The surface covered by this nanobody is a patch of aromatic side chains, exposed backbone and an aspartate, formed by several loops and the end of a helix. It belongs to a pyridoxamine 5'-phosphate oxidase N-terminal domain-containing protein from the Terrabacteria group. Every structure here was modelled, and every verdict on binding is a prediction drawn from those models, not a measurement.

Target: MTTIEPIVRAIPPTGRGTELAAPASAPTLDWSEAEQGLNTDTFCWLATVRPGGAPHVVPVFAVWSGSSVFVSSKDSSRKSRNLAADGRCVVTTQAAGAHLVVEGTATRVSDRDTLQHASEVFETVYGWPTTVTGDAIDAPYSAPTSGGPPFGIHEITPTTAFAFPAEGNFMPTRWQFPTG

Starting nanobody: EVQLVESGGGVVQPGRSLRLSCAASGFPISFRNMHWVRQAPGKGLEWIGNIHVLGVLDYNPSLKSLVTISRDDSTNTLYLQMNSLRAEDTAIYYCARGKKPLGRGASDPDDFDSWGKGTLVTVSS

Co-folded model of the target and the binder:
Amino acid sequence: MTTIEPIVRAIPPTGRGTELAAPASAPTLDWSEAEQGLNTDTFCWLATVRPGGAPHVVPVFAVWSGSSVFVSSKDSSRKSRNLAADGRCVVTTQAAGAHLVVEGTATRVSDRDTLQHASEVFETVYGWPTTVTGDAIDAPYSAPTSGGPPFGIHEITPTTAFAFPAEGNFMPTRWQFPTG
Amino acid sequence: EVQLVESGGGVVQPGRSLRLSCAASGFPISFRNMHWVRQAPGKGLEWIGNIHVLGVLDYNPSLKSLVTISRDDSTNTLYLQMNSLRAEDTAIYYCARGKKPLGRGASDPDDFDSWGKGTLVTVSS
């Protein structure tokens, strides 16, 4: 196993003038459940920063590695060009009875071992049979609007995560990742 | 409640075309990996193809030239267009929802978390 687990801390949100939907005795969500939610059969939304500061939000193929999020995209795409200029980003999805949010900083992956790891995580989580080619990943099929393989991989190092109840019975929960 | 309802089956002559529909409810079809699978009399399941999330298409290589999968998000409906039908295309045709968003097509029922009841297509002279 080459996976490195992050150090995480759950911090419940503080509400003012608003009652929580869950009873006061409801627990916070365990990080292990949030991790499973990030690795279930959903797609994600990626928010990036355009030149000049405006937001850009699009659906992406993104997977949780155990310590970070891997995102697949063409290097020429708006999201990838945004990340090249400003790595701050947010990934969101709905899973495990929760709305999940991961804030972090993205770096373009170029080393072969990390690309191989990302390829394996995409296959395990999404069933997407990717392979490493050069500094990118190849795939036998891709979204029609993607521009086709090969795809670059960005690794998002998380700083903060949140879970808000959807169908789940838990208090809204916040996690801090003090070492990225 | 997740439901998948196939329609459009029936008796059709060899060489003709047929379009099957699968009406989905309980979830947006465009956010899931949707498959067509068939079972000929006395045979196992045969995967036809799928449309993944974000519109990614994949087909069984042996059927690729004969079939087209599409969907209409406004009606939440999956389609299978079949051309140049042959007697060996006689089968119950199912739509199914894949567990993994980009999973490859397979004939293993455990790869799917929801199934329709199927629609019978009979190709006969």

Residues are numbered sequentially along each chain, not by an antibody scheme.

## Step 1: p.Leu54Phe

The binder bearing p.Leu54Phe was predicted to outperform the starting design. In CDR2, Leu54 had rested against target Pro59 and Phe61. The larger ring kept those contacts and also reached target Phe43, probably covering more nonpolar surface. This variant became the current lead.

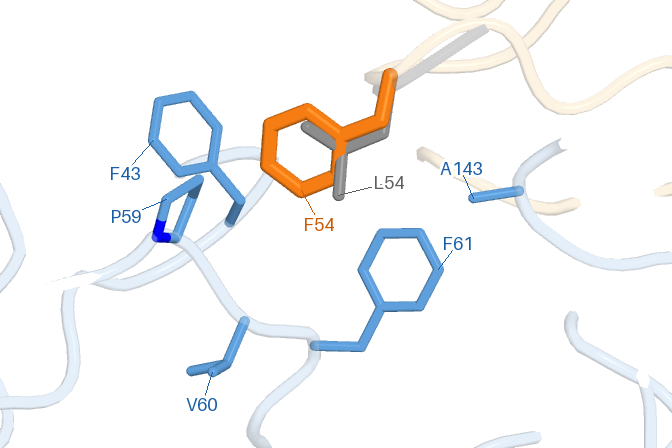
p.Leu54Phe, with the old side chain gray, the new one orange, and target residues including Phe43, Pro59 and Phe61 blue. Only one of the repeated predictions is pictured each time, with dashes for its possible hydrogen bonds; the text follows the consensus of the predictions, so the two can differ.

## Step 2: p.Phe31Leu/p.Asp58Tyr/p.Leu102Val

What these changes did, basically, was sharply reduce predicted binding. Binder Phe31 had touched target Phe43, and binder Asp58 target Tyr141. In CDR3, Leu102 had nestled among target Phe61, Tyr126 and Trp128. Valine may be too short for that site, but the variant could not be placed reliably and no change was isolated.

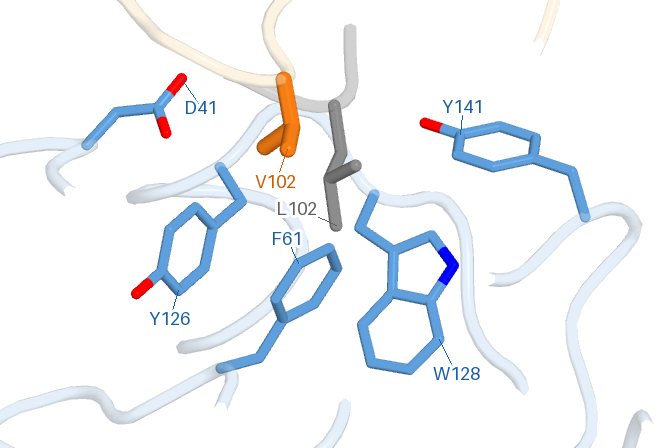
p.Leu102Val beside target Phe61, Tyr126 and Trp128.

## Step 3: p.Phe31Ser/p.Phe54Ile/p.Leu102Tyr

This variant was expected to be far less able to bind than the current lead. It removed the binder rings that had met target Phe43 and put a bulky phenol at position 102. Lost packing or crowding could have been responsible, though no trustworthy complex emerged.

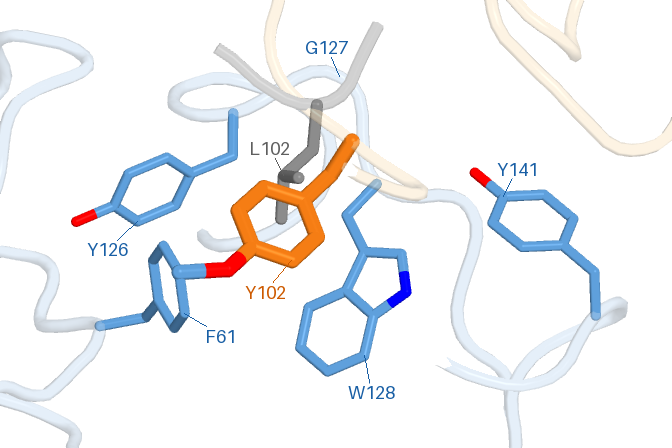
p.Leu102Tyr with target Phe61, Tyr126 and Trp128.

## Step 4: p.Arg32Thr/p.Gly55Leu

The binder bearing this pair underperformed the current lead by a wide predicted margin. In CDR1, Arg32 had grazed target Thr42, whereas threonine found no lasting partner. Binder Leu55 settled against target Pro144, which glycine had only brushed, and binder Phe54 gained target Trp128, Tyr141 and Ser142. These gains do not explain the drop; losing positive charge near target Asp41 might.

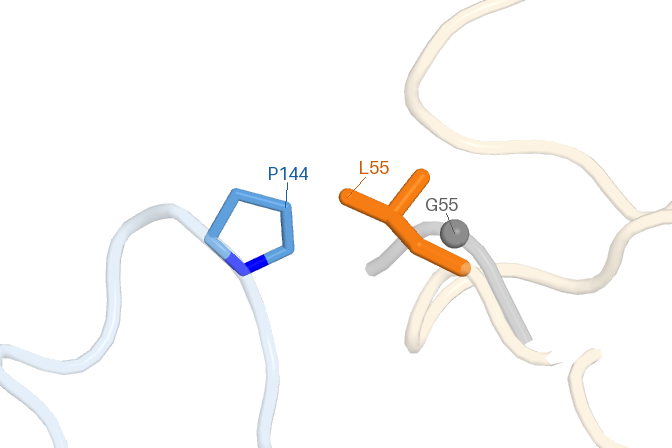
p.Gly55Leu near target Pro144, with the old binder laid onto the new pose.

## Step 5: p.His52Asn/p.Val53Ala

In essence, these CDR2 changes boosted predicted binding. Binder Asn52 only skimmed target Tyr141, where histidine had packed, and Ala53 gave up valine's contact with target Phe43. Binder Gly103 also lost its backbone hydrogen bond to target Tyr126. However, binder Phe54 gained target Trp128, Tyr141 and Ser142, so smaller neighbours may have let the ring reseat. Both changes were carried forward.

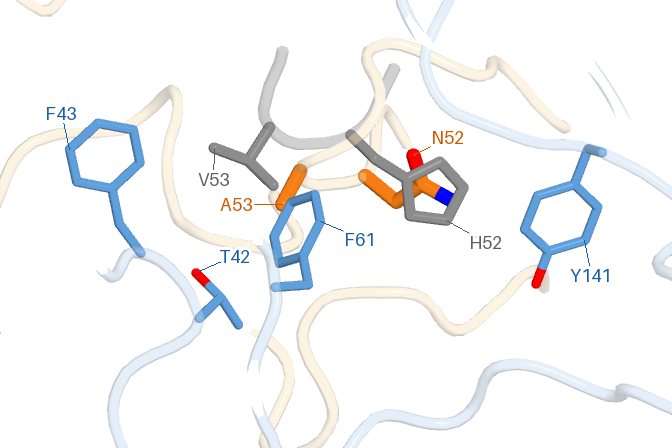
p.His52Asn/p.Val53Ala with target Phe43, Phe61 and Tyr141.

## Step 6: p.Lys100Arg/p.Leu102Trp

This variant was predicted to leave the binder much less able to bind than the current lead. Binder Lys100 had hydrogen-bonded to the backbone of target Thr124 and touched Gly127. Arginine kept the charge, while tryptophan may have overfilled leucine's aromatic site. Without a dependable pose, that remained a guess.

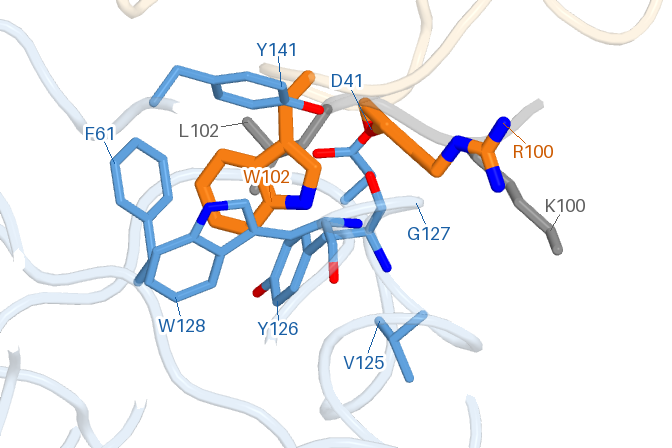
p.Lys100Arg/p.Leu102Trp with target Phe61, Tyr126, Gly127 and Trp128.

## Step 7: p.Phe31Tyr/p.Ala53Asp/p.Leu102His

The binder carrying these changes fell far below the current lead in the predictions. Binder Phe31 and Leu102 had lain against target aromatics, while Ala53 had no stable contact. All the replacements were more polar and plausibly costlier to bury, but the modelling settled on no clear arrangement.

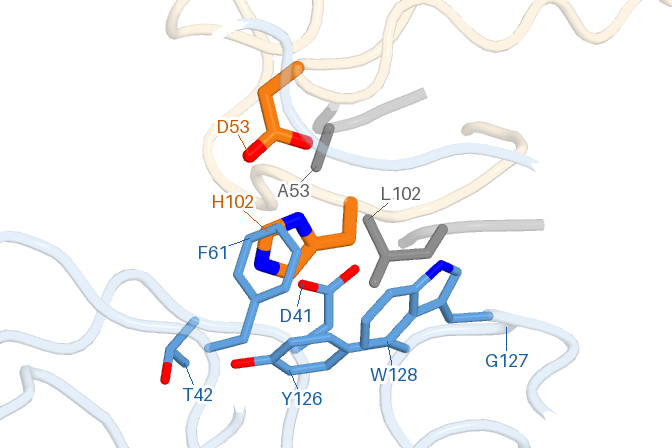
p.Ala53Asp/p.Leu102His with target Asp41, Phe61 and Tyr126.

## Step 8: p.Leu102Tyr/p.Arg104Lys

What this pair did was cut predicted binding steeply. Binder Arg104 had leaned on target Tyr141, and lysine preserved its charge but not its flat guanidinium group. As with the earlier Tyr102 variant, no convincing complex formed, which cast suspicion on the tyrosine without isolating it.

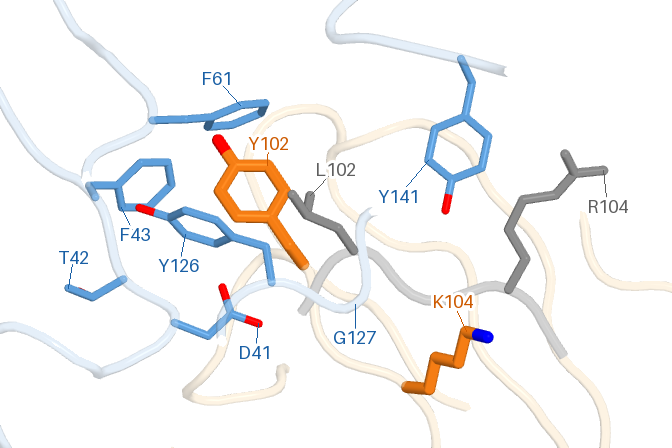
p.Leu102Tyr/p.Arg104Lys with target Phe61, Tyr126 and Tyr141.

## Step 9: p.Phe31Glu/p.Asn52Phe

This variant was expected to bind far less well than the current lead. Binder Glu31 lost the contact with target Phe43 and brought negative charge toward the loop carrying target Asp41. Binder Phe52 met target Tyr141, perhaps displacing binder Phe54 and Val56, which both lost it; Phe54 also left target Trp128. Recovery of binder Gly103's backbone bond to target Tyr126 did not compensate.

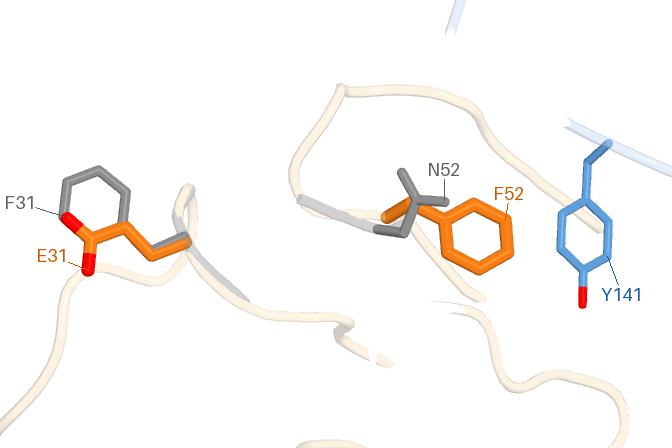
p.Phe31Glu/p.Asn52Phe and target Tyr141, with the old binder laid onto the new pose.

## Step 10: p.Phe31Leu

The binder bearing p.Phe31Leu was predicted to perform like the current lead. Leucine touched target Phe43 as phenylalanine had, suggesting that a sizeable nonpolar side chain sufficed without a ring. Phe31 was retained.

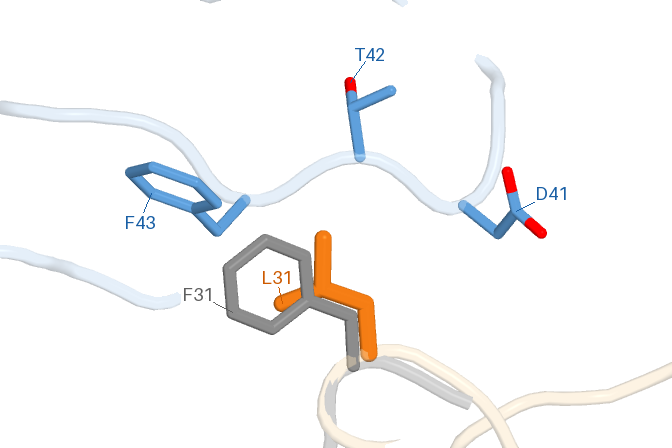
p.Phe31Leu beside target Asp41, Thr42 and Phe43.

## Step 11: p.Phe54Trp/p.Arg97Lys/p.Gly103Ser

What these changes did, basically, was greatly boost predicted binding. Binder Trp54 offered a broader ring to the same target residues, Phe61, Trp128 and Tyr141 through Ala143. In CDR3, Lys97 formed a salt bridge with target Asp41, where arginine had made no steady contact. Binder Ser103 replaced glycine's glancing contacts with a backbone hydrogen bond to target Tyr126 and packing against Gly127. Binder Arg32 also gained a hydrogen bond to target Thr42, and binder Pro101 reached target Phe61. All three changes entered the current lead, their separate contributions unresolved.

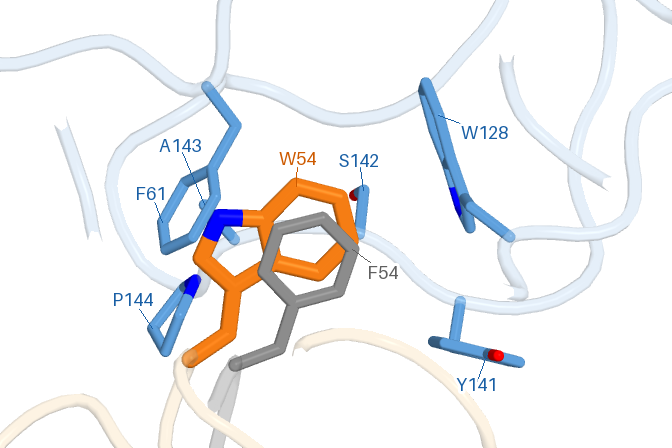
p.Phe54Trp among target Phe61, Trp128 and Tyr141.

## Step 12: p.Lys97Asn/p.Pro101Asp/p.Arg104Gly

This variant was computed to be far less able to bind than the current lead. It removed the lysine paired with target Asp41 and the arginine lying on target Tyr141. Binder Pro101 had touched target Asp41, Phe61 and Tyr126, so aspartate there may have been repelled, though no reliable pose was available to check.

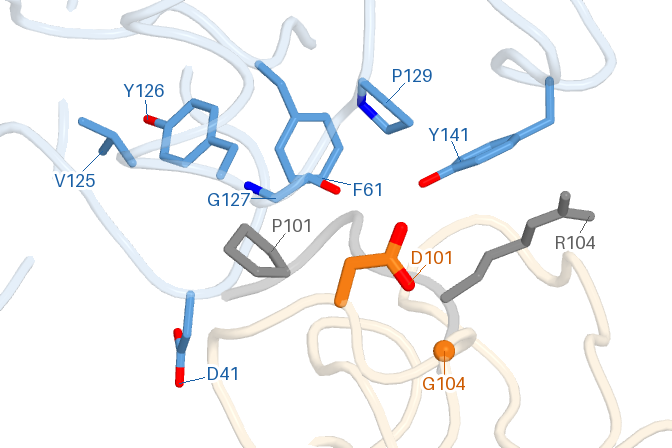
p.Pro101Asp/p.Arg104Gly laid onto the earlier design's pose, with target Asp41, Tyr126 and Tyr141.

## Step 13: p.Arg32Lys/p.Trp54Phe

The binder bearing this pair was predicted to underperform the current lead. Binder Lys32 still touched target Asp41 and Thr42 but lacked arginine's salt bridge and hydrogen bond. Phe54 kept tryptophan's partners with a smaller ring. Binder Pro101 lost target Phe61, while binder Ser103 gained a backbone bond to target Gly127. Either change could have caused the decline.

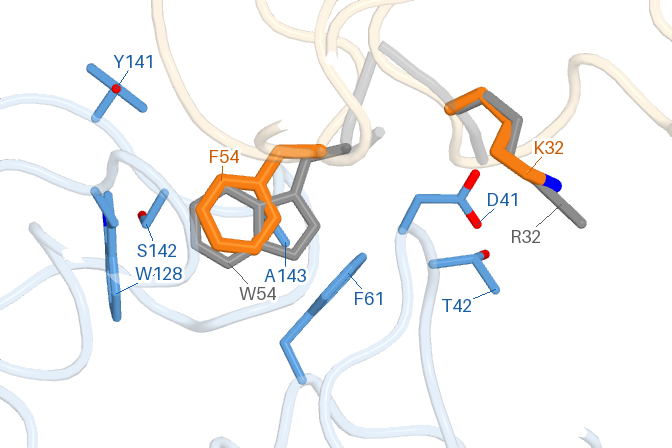
p.Arg32Lys/p.Trp54Phe with target Asp41, Thr42, Phe61 and Trp128.

## Step 14: p.Val56Tyr/p.Lys100Ile/p.Pro101Lys

The net effect of these changes was a large loss of predicted binding. Binder Tyr56 kept target Tyr141 and added a hydrogen bond to the Ser142 backbone. However, binder Ile100 lacked lysine's amine for bonding to target Thr124, and binder Lys101 traded proline's packing for a hydrogen bond to the target Thr40 backbone. Binder Phe31 and Arg32 also lost their bonds to target Thr42. The new contacts apparently could not repay these losses.

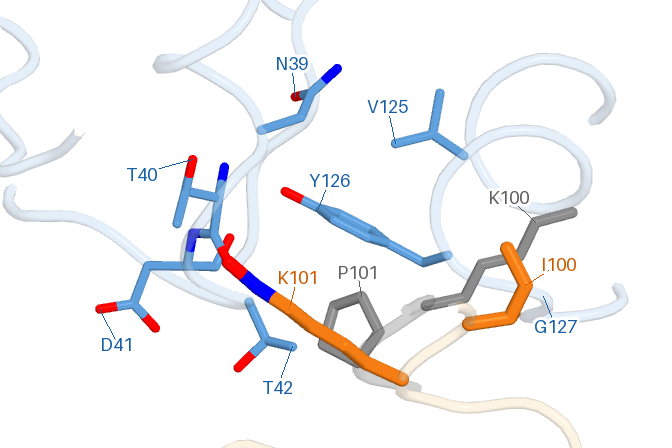
p.Lys100Ile/p.Pro101Lys with target Thr40, Asp41 and Tyr126.

## Step 15: p.Lys97Tyr/p.Pro101Arg

This variant was expected to bind much more poorly than the current lead. Tyrosine could not replace lysine's salt bridge to target Asp41, and a long, charged arginine probably suited proline's place against target Phe61 and Tyr126 badly. The complex was too uncertain to show new contacts.

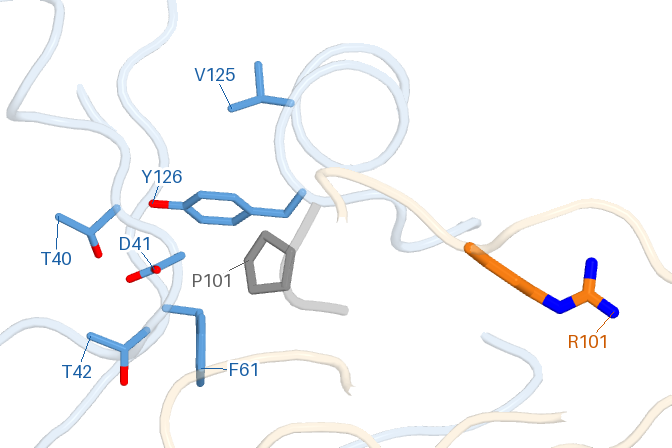
p.Pro101Arg laid onto the earlier design's pose, with target Asp41, Phe61 and Tyr126.

## Step 16: p.Leu102Ile

The binder bearing p.Leu102Ile underperformed the current lead in the modelling. Isoleucine kept leucine's aromatic neighbours and its backbone hydrogen bonds to target Tyr126 and Tyr141, and binder Ser103 added one to target Gly127. The contacts did not explain the loss; branching nearer the backbone may have fitted less comfortably.

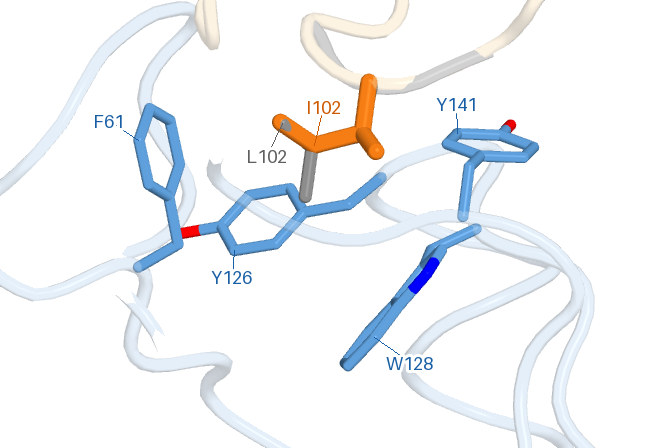
p.Leu102Ile among target Phe61, Tyr126, Trp128 and Tyr141.

## Step 17: p.Ala53Ile/p.Ser103Gly

What this pair did was reduce predicted binding. In the current lead, Ala53 touched target Phe61, but the bulkier isoleucine held no contact. Binder Gly103 lost serine's backbone bond to target Tyr126, possibly through added flexibility. Although binder Trp54 gained target Pro144, CDR1 shed contacts with target Asp41, Thr42 and Phe43. Neither change was kept.

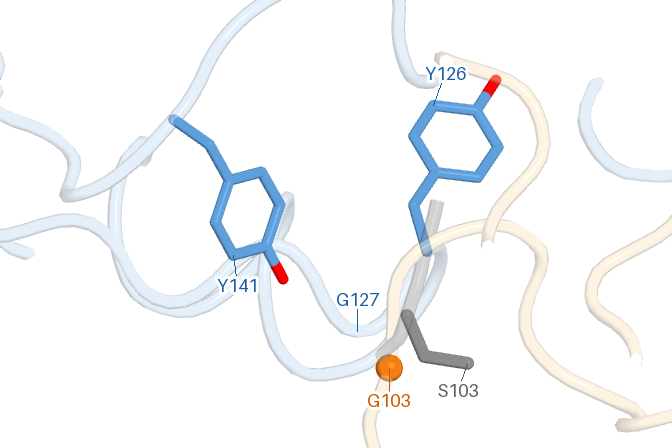
p.Ser103Gly beside target Tyr126, Gly127 and Tyr141.

## What the predictions favored

The best design came from step 11 and was predicted to bind far better than the start, with a confidently modelled interface. It carried p.His52Asn/p.Val53Ala/p.Leu54Trp/p.Arg97Lys/p.Gly103Ser.

Final nanobody: EVQLVESGGGVVQPGRSLRLSCAASGFPISFRNMHWVRQAPGKGLEWIGNINAWGVLDYNPSLKSLVTISRDDSTNTLYLQMNSLRAEDTAIYYCAKGKKPLSRGASDPDDFDSWGKGTLVTVSS

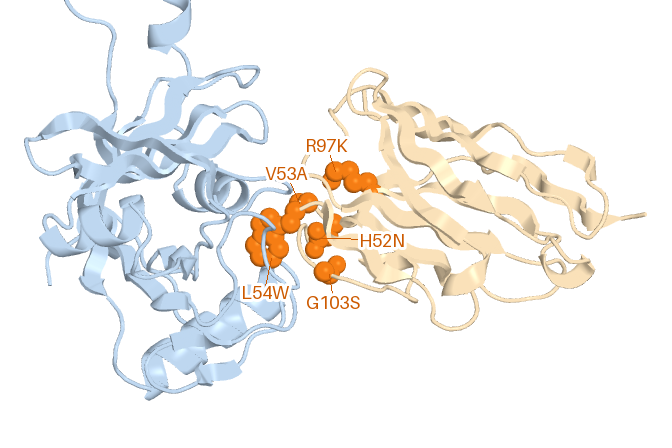
The final complex, with the target pale blue, the binder pale orange, and side chains differing from the start as orange spheres.

Against the target's aromatic patch of Phe61, Tyr126, Trp128 and Tyr141, the predictions favored a large aromatic at binder position 54, compact neighbours at 52 and 53, proline at 101 and leucine at 102, where even isoleucine fell short. Target Phe43 accepted either phenylalanine or leucine at binder position 31.

Around that core, they favored binder Arg32 and Lys97 facing target Asp41, Lys100 reaching the target backbone, and Leu102 and Ser103 pairing their backbone with target Tyr126. Much of this evidence came from combined changes. With that caveat, the predictions argued against charged residues at binder position 101, rings or beta-branching at 102, serine or glutamate at 31, and removing positive charge near target Asp41.